Client: The binder, a nanobody, covers a patch of helix and phenylalanine-rich loops on a DUF192 domain-containing protein from Candidatus Pacearchaeota.

The target sequence is: MKKKLIGLTLNGKKRNVEVFKVPWWYEGIGLMFQRRSKAKALIFEFRKPVSFKIHSFFVFFPFLAIWLNSKNKVIYSRVINPFNFGFSPSEKFVKLIEIPFNKSYDFLEFPSSKRKI

The starting nanobody is: QVQLVESGGRLVQTGGSLRLSCAASGDTFSIYVVGWFRQAPGKEREFVAAISFILDRTYYADSVAGRFTISRDNAKNTVALQMNSLKPEDTAIYYCAALAREDYYNYSLYWGQGTQVTVSS

Co-folded model of the target and the binder:
């Protein structure tokens, strides 16, 4: 997978995060089956705006999901716990970032346990 | 729609072996992951093993790695779990689960009814 550096503003702090671009044929897998300590942050990029729901089946650790529009603006962010039915934002998105809760990403100071649609 | 039926659960002695089978029927072309989970009395359901049909890869929980093997038989539309070196802590109801892509943007998770595995001392 190709690496990308992406700038994120979380809790008022700007951070750069290395993410791995997911090829279209891997989009159904994502973070599934990863070991928590080794899981990498992923970015999913779509050709056109989409509205599908995400899920966390076979994901064994919490992660931060971040939805972006075509202007690279964050529409929503949400902590997703394992084995949940995901929700989509009400707006269409073109990018999705999934950041595992592990030591590699502790510097991001994730929102704890807060949940949103 | 997908239906899953597990088979092969029974009583075995510690150190023994057992092979579980998960037969899928219905709209099976949409299935891209099959996994095994287990639930012991008084505990939450836990992941055991999975196979991805897209990546042609297998995955195992740490507690079973090296002892259990998941495999696919495409001709029989089945997924098997070979369990070796069984321990009393492997005693549980074993569930097959399938993740299916209903269309480009929709996924469903299907469960079997479970099969009892009991490992005696």
């Amino acid at each position: 997978m190709k690496k990308k550096l992406i700038g994120l503003t979380l809790n008022g702090k700007k951070r750069n995060v290395e993410v791995f671009k997911v090829p279209w044929w891997y989009e159904g897998i994502g973070l599934m089956f990863q070991r928590r300590s080794k899981a990498k942050a992923l970015i999913f990029e779509f050709r056109k705006p989409v509205s599908f729901k995400i899920h966390s089946f076979f994901v064994f650790f919490p992660f931060l999901a971040i939805w972006l529009n075509s202007k690279n603006k964050v529409i929503y962010s949400r902590v997703i716990n394992p084995f949940n039915f995901g929700f989509s934002p009400s707006e269409k998105f073109v990018k999705l970032i999934e950041i595992p809760f592990n030591k590699s990403y502790d510097f991001l100071e994730f929102p704890s346990s807060k949940r949103k649609i | 729609q997908v239906q899953l039926v597990e088979s092969g659960g029974r009583l075995v002695q510690t150190g023994g072996s057992l092979r579980l089978s998960c037969a899928a029927s219905g709209d099976t072309f949409s299935i891209y992951v099959v996994g095994w989970f287990r639930q012991a009395p008084g505990k939450e359901r836990e992941f055991v093993a999975a196979i991805s049909f897209i990546l042609d890869r297998t995955y195992y929980a740490d507690s079973v790695a090296g002892r259990f093997t998941i495999s696919r038989d495409n001709a029989k539309n089945t997924v098997a779990l070979q369990m070796n070196s069984l321990k009393p802590e492997d005693t549980a109801i074993y569930y097959c689960a399938a993740l299916a892509r209903e269309d480009y943007y929709n996924y469903s998770l299907y469960w079997g009814q479970g099969t009892q595995v009991t490992v005696s001392s």

How do they meet?

Consultant: Mostly through nonpolar side chains. With each chain numbered sequentially, not by an antibody scheme, the binder's CDR1 and CDR2 loops lie over target Ile29 and Phe33. CDR3 reaches target Phe52, His55 and Phe57, while the framework meets target Phe58, Phe60 and Phe83. All structures and outcomes here are computed, and only experiments could confirm them.

Client: The first variant takes binder Ser52 to Asp, Phe53 to Tyr and Ala97 to Pro. Ser52 grazes target Ile29, and the others have no steady contact. What happens?

Consultant: It outperforms the start in silico and becomes the running best, the base for further replacements. The new residues add no contacts, but binder Ile54 now meets target Ile29 and binder Tyr107 reaches target Phe85, while binder Leu99 leaves target His55. The benefit may come indirectly, through loop shape.

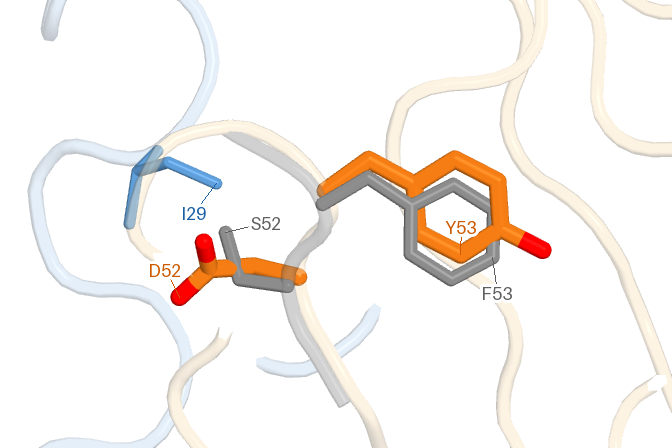
Ser52 to Asp and Phe53 to Tyr are shown with target Ile29, old side chains in gray, new ones in orange and the target in blue. Dashes in these pictures mark polar contacts in a single prediction; the description keeps to bonds found in a majority of the models.

Client: What about Ala50 to Leu, Leu55 to Ser and Tyr105 to Asn? In the running best, they touch target Phe33, Trp25, and the Val50 and Phe52 pair, respectively.

Consultant: That is a large predicted loss, with no reliable placement on the target. Two small polar residues may give up nonpolar packing, or the leucine may crowd target Phe33.

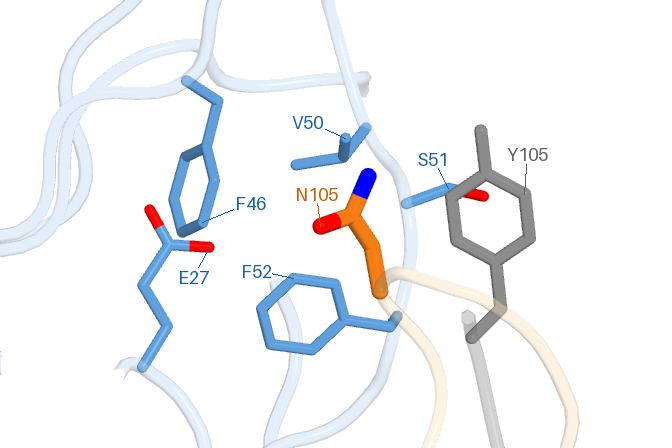
Tyr105 to Asn is shown with target Glu27, Phe46, Val50 and Phe52.

Client: Take Val33 to Ile, Tyr107 to Phe and Leu109 to Ile. Val33 rests on target Phe33 and Phe58, Tyr107 on target Gly28, His55 and Phe85, and Leu109 on target Phe57.

Consultant: This variant underperforms in silico, and its pose is uncertain. Similar chemistry apparently cannot guarantee a fit, though no single replacement can be blamed.

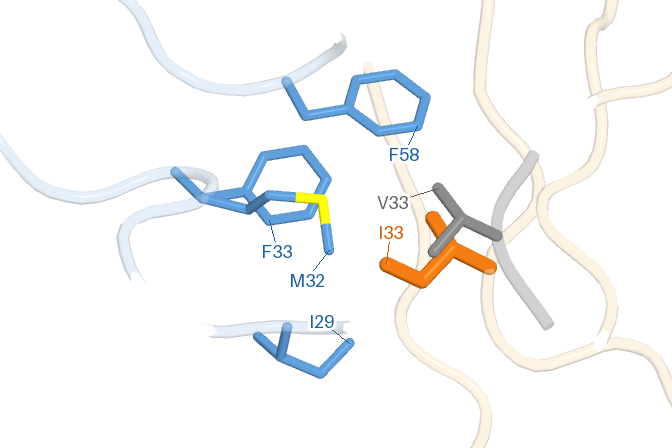
Val33 to Ile appears with target Ile29, Met32, Phe33 and Phe58.

Client: And Ile54 to Phe alone, where CDR2 leans on target Ile29?

Consultant: It is predicted to bind more weakly. There are no dependable contacts to inspect, but a rigid ring may fit this spot less well than a branched aliphatic chain.

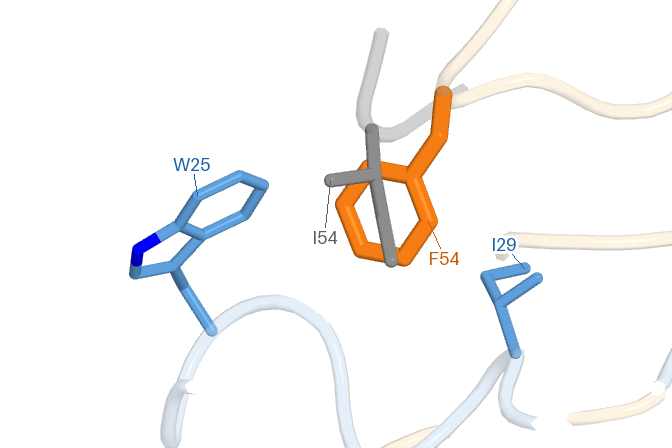
Ile54 to Phe is drawn with target Trp25 and Ile29.

Client: How do Tyr59 to Phe and Tyr107 to Phe fare? Tyr59 lies against target Phe33, and Tyr107 against target Gly28, His55 and Phe85.

Consultant: The predicted effect is negative, and the binding geometry is unresolved. Each replacement removes only a hydroxyl, so at least one of those groups seems useful, although the earlier packing does not show why.

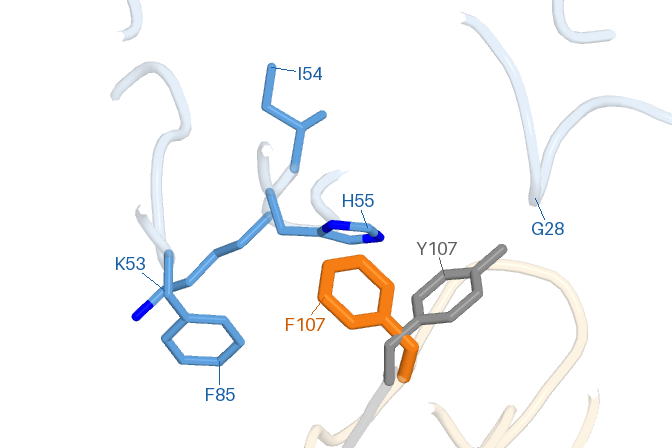
Tyr107 to Phe is shown with target Gly28, His55 and Phe85.

Client: Suppose we change Ile54 to Leu and Tyr59 to Gly, at the contacts with target Ile29 and Phe33.

Consultant: The modelled interface deteriorates sharply, leaving no trustworthy pose. Glycine removes a ring and may loosen CDR2, while leucine's different branching could also contribute.

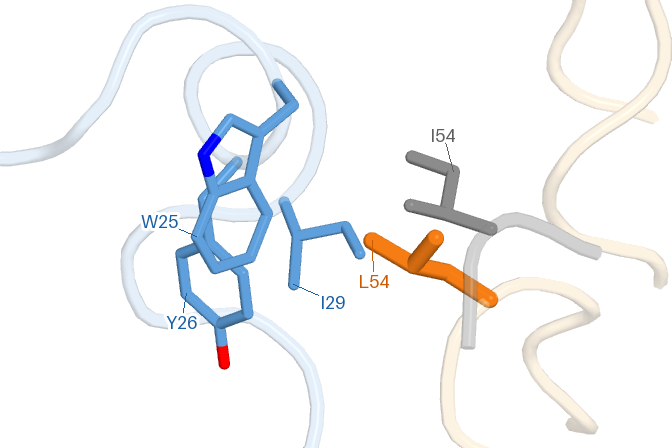
Ile54 to Leu appears with target Trp25, Tyr26 and Ile29.

Client: In CDR3, what of Leu99 to Val and Tyr105 to His? Leu99 touches target Met32, and Tyr105 covers target Val50 and Phe52.

Consultant: The pair brings a predicted gain and is carried forward. Val99 sits against target Phe57 and Phe58, and His105 keeps target Phe52 while hydrogen bonding to target Glu27. Binder Pro97 picks up target Phe58 as binder Phe47 loses it, and binder Tyr107 leaves target Phe85. A polar ring plausibly suits a spot both acidic and aromatic, but the repacking may matter as much.

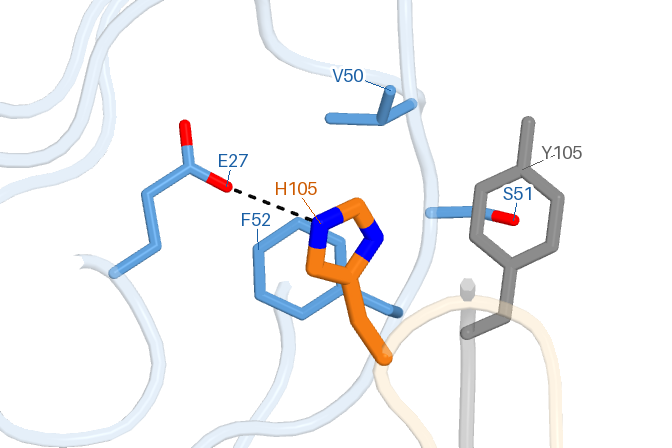
Tyr105 to His is drawn with target Glu27, Val50 and Phe52.

Client: Next come Tyr32 to Glu and Tyr59 to Phe. In CDR1, Tyr32 lies on target Gly28 and Ile29 and hydrogen bonds to that glycine's backbone. Tyr59 still meets target Phe33.

Consultant: This variant is predicted to bind far more weakly than the running best, and it cannot be placed reliably. A charge may be costly beside that nonpolar stretch of helix, but Tyr59 to Phe is also part of an earlier loss.

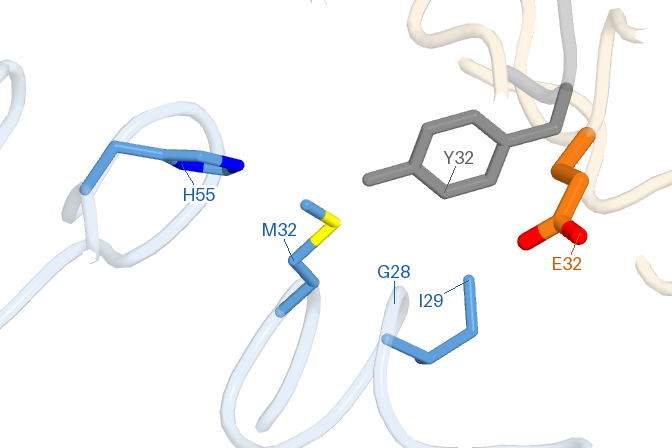
Tyr32 to Glu is shown with target Gly28, Ile29, Met32 and His55.

Client: And Tyr32 to Arg, Tyr59 to Phe and Pro97 to Ile? The tyrosines have those same contacts, and Pro97 touches target Phe58.

Consultant: The predicted loss is large, with no clear pose. Arginine may suit the helix poorly, and losing proline may relax CDR3, but the change at binder position 59 again clouds the reading.

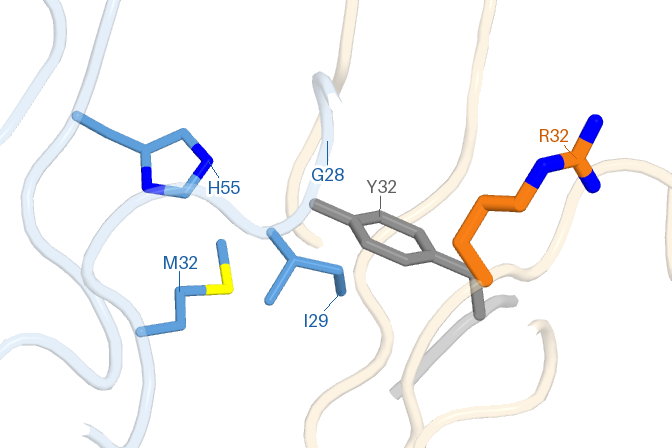
Tyr32 to Arg appears with target Gly28, Ile29, Met32 and His55.

Client: Consider Tyr32 to Pro, Val99 to Asp and Tyr104 to Ile. Tyr32 sits on the target helix, Val99 on target Phe57 and Phe58, and Tyr104 just brushes target Phe52.

Consultant: It underperforms badly in silico, and its contacts are unresolved. Burying aspartate among phenylalanines is probably expensive, and proline could distort CDR1.

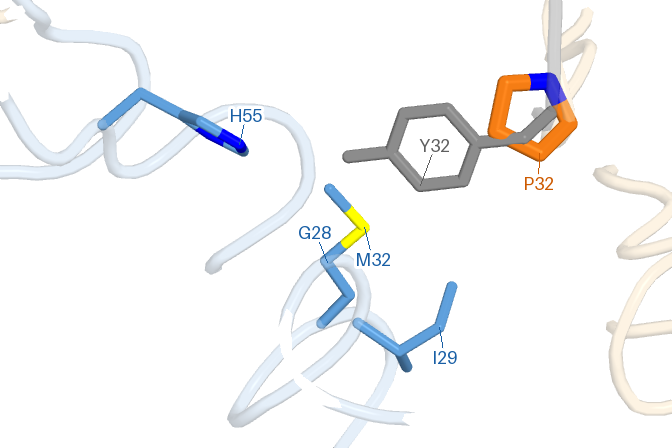
Tyr32 to Pro is laid onto the earlier design's pose, with target Gly28, Ile29, Met32 and His55.

Client: What follows from Asp52 to Asn and Arg101 to Pro? Asp52 only grazes target Ile29, and Arg101 has no steady partner on the target.

Consultant: The predicted effect is strongly negative, and no convincing pose emerges. The old contacts do not explain it; proline might force an unsuitable bend in CDR3.

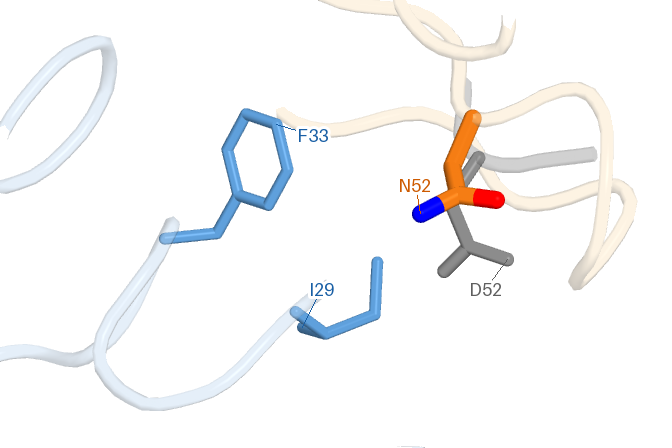
Asp52 to Asn is drawn with target Ile29 and Phe33.

Client: How about Leu109 to Pro alone? The leucine rests on target Phe57.

Consultant: The modelled interface improves, giving a new running best. Pro109 nestles against target His55, Phe57 and Phe85. In the framework, binder Arg45 meets target Phe83 and hydrogen bonds to its backbone, and binder Phe47 regains target Phe58. Binder Phe37 and Val99 let go of target Phe58 and Phe57, respectively, and binder Asp62 loses a salt bridge to target Arg35. Proline's compact ring likely fits well among the aromatic ones and lets the framework resettle.

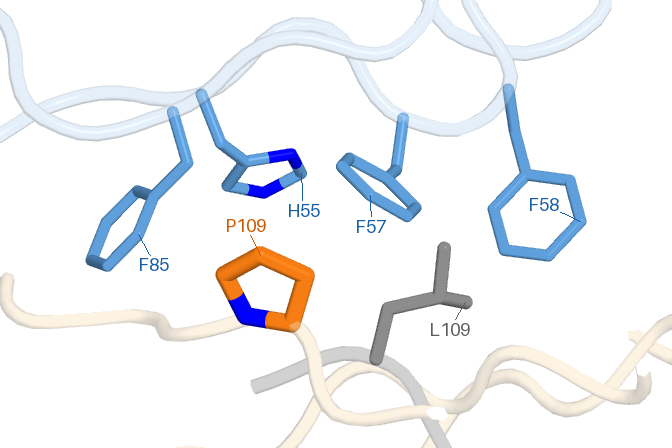
Leu109 to Pro is shown with target His55, Phe57, Phe58 and Phe85.

Client: Now take Val34 to Thr, Leu55 to Phe and Tyr104 to Arg. Val34 skims target Phe58, Leu55 skims target Tyr26, and Tyr104 has no lasting contact.

Consultant: This variant is predicted to bind more tightly, so all three stay. Phe55 settles against target Tyr26, while Thr34 remains marginal and Arg104 has no steady contact. The pairing of rings is a plausible cause, though it is not isolated.

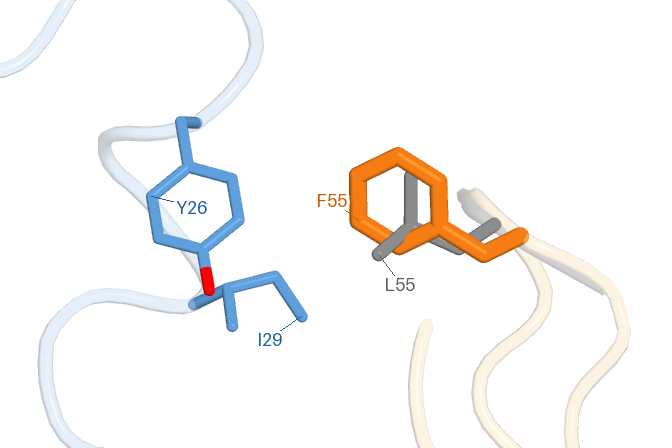
Leu55 to Phe appears with target Tyr26 and Ile29.

Client: What about Phe29 to Ser, Pro97 to Ala and Ser108 to Ala? Phe29 has no steady contact, Pro97 now lies on target Phe57 and Phe58, and Ser108 touches target Phe85.

Consultant: A large predicted loss results. Ala97 keeps only target Phe57, and neither Ser29 nor Ala108 engages. Hydrogen bonds from binder Arg45 to target Phe83 and binder Tyr107 to target Glu27 disappear, as does binder His105's packing against that glutamate. Binder Phe37 regains target Phe58 and Tyr107 bonds to the backbone of target Gly28, apparently without compensating.

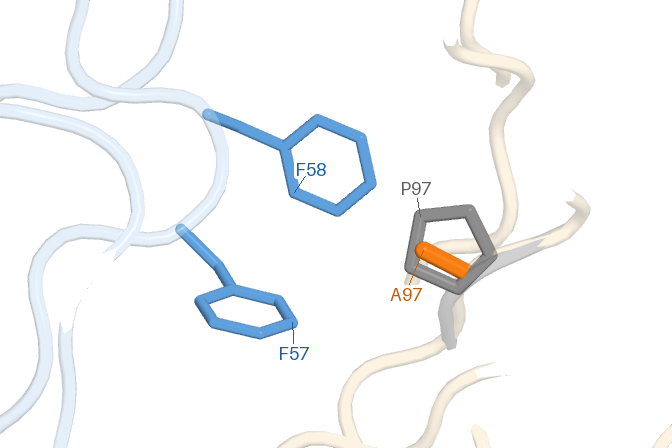
Pro97 to Ala is drawn with target Phe57 and Phe58.

Client: And just Pro97 to Ala and Ser108 to Ala, starting from the same contacts?

Consultant: The modelled interface again deteriorates greatly, so the loss does not require the change at binder position 29. Ala97 hardly reaches target Phe57 and Phe58, Ala108 leaves target Phe85, and the same interactions with target Phe83 and Glu27 vanish. Binder Phe37 and Val99 do regain target Phe58 and Phe57, respectively. Pro97, Ser108 or both probably help position the wider interface.

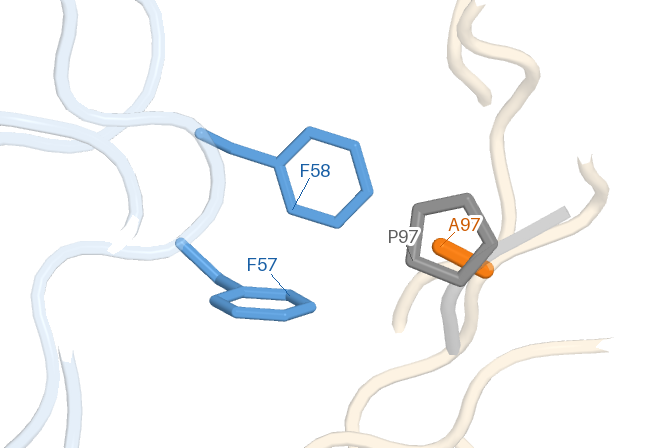
Pro97 to Ala in this variant is shown with target Phe57 and Phe58.

Client: Another variant takes Phe29 to Ser and Tyr32 to Val. Phe29 lacks a steady contact, while Tyr32 still touches target Gly28 and Ile29 and makes its backbone hydrogen bond.

Consultant: It outperforms the running best in silico and takes its place. Ser29 has no steady contact, Val32 only brushes target Gly28, and binder Tyr107 loses its hydrogen bond to target Glu27. The contacts do not explain the gain, but Tyr32's hydrogen bond appears dispensable here.

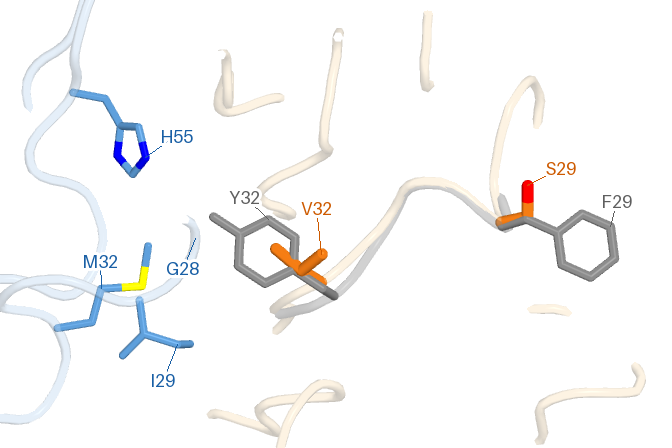
Tyr32 to Val and Phe29 to Ser appear with target Gly28, Ile29, Met32 and His55.

Client: What do His105 to Tyr and Pro109 to Thr do? His105 hydrogen bonds to target Glu27 and touches target Phe46 and Phe52. Pro109 meets target His55, Phe57 and Phe85.

Consultant: Their predicted effect is heavily negative, and the placement becomes uncertain. Tyrosine may not reproduce histidine's bonding geometry, and threonine may be too polar or flexible to stand in for proline.

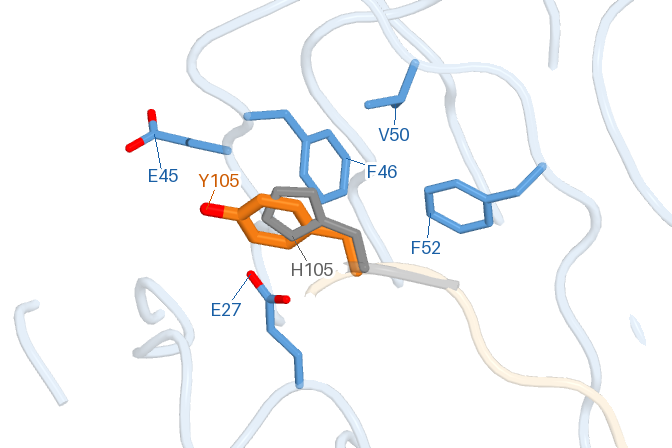
His105 to Tyr is laid onto the earlier design's pose, with target Glu27, Phe46 and Phe52.

Client: And Asp52 to Tyr with Pro109 to Phe? Asp52 lightly touches target Ile29 and Phe33, and Pro109 sits among the same target rings.

Consultant: The variant is predicted to bind much more weakly, without a credible pose. Both replacements add bulk, so crowding is possible, as is a cost from losing proline's rigidity.

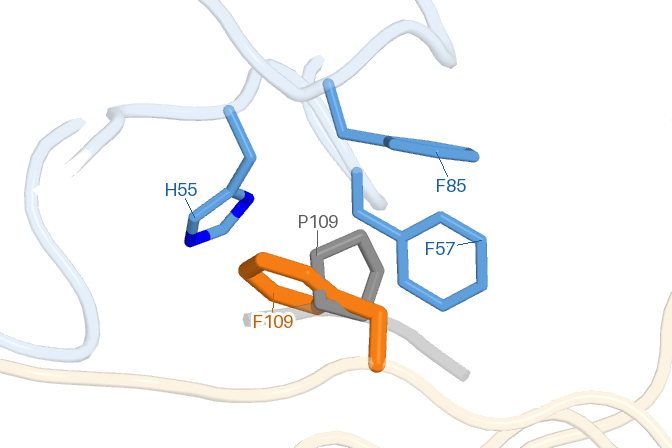
Pro109 to Phe is drawn with target His55, Phe57 and Phe85.

Client: Which design comes out best overall?

Consultant: The one that adds Phe29 to Ser and Tyr32 to Val. It also carries Thr34, Asp52, Tyr53, Phe55, Pro97, Val99, Arg104, His105 and Pro109. It far outperforms the start in silico, and its interface is modelled with confidence.

Its sequence is: QVQLVESGGRLVQTGGSLRLSCAASGDTSSIVVTGWFRQAPGKEREFVAAIDYIFDRTYYADSVAGRFTISRDNAKNTVALQMNSLKPEDTAIYYCPAVAREDRHNYSPYWGQGTQVTVSS

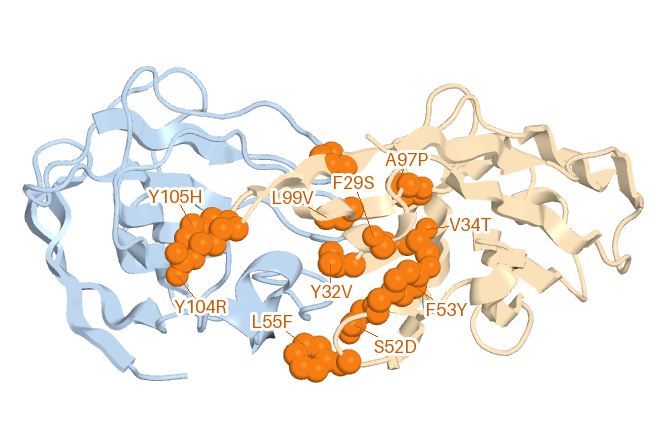
The whole final complex is shown with the target in pale blue, the binder in pale orange and side chains that differ from the start as orange spheres.

Client: So what does this target want from a binder?

Consultant: The predictions favor compact nonpolar side chains against its aromatic loops. Binder Val33 and Ala50 cover target Phe33 and Phe58, while binder Pro97, Val99 and Pro109 together cover target Met32, His55, Phe57, Phe58 and Phe85. Only Pro109 has its benefit isolated.

Around that center, they favor rings: binder Phe55 on target Trp25 and Tyr26, binder Tyr59 on target Phe33, and framework Phe37, Phe47 and Trp111 on the target's loop phenylalanines. Binder Ile54 suits target Ile29, and binder Ser108 and Tyr107 seem worth keeping. The modelled hydrogen bonds run from binder His105 to target Glu27 and from binder Arg45 to the backbone of target Phe83.

The predictions disfavor phenylalanine at binder position 54. More tentatively, since these replacements come in groups, they disfavor charge at binder positions 32 and 99, extra bulk at 50, proline at 32 or 101, and removing Tyr59 or either CDR3 proline.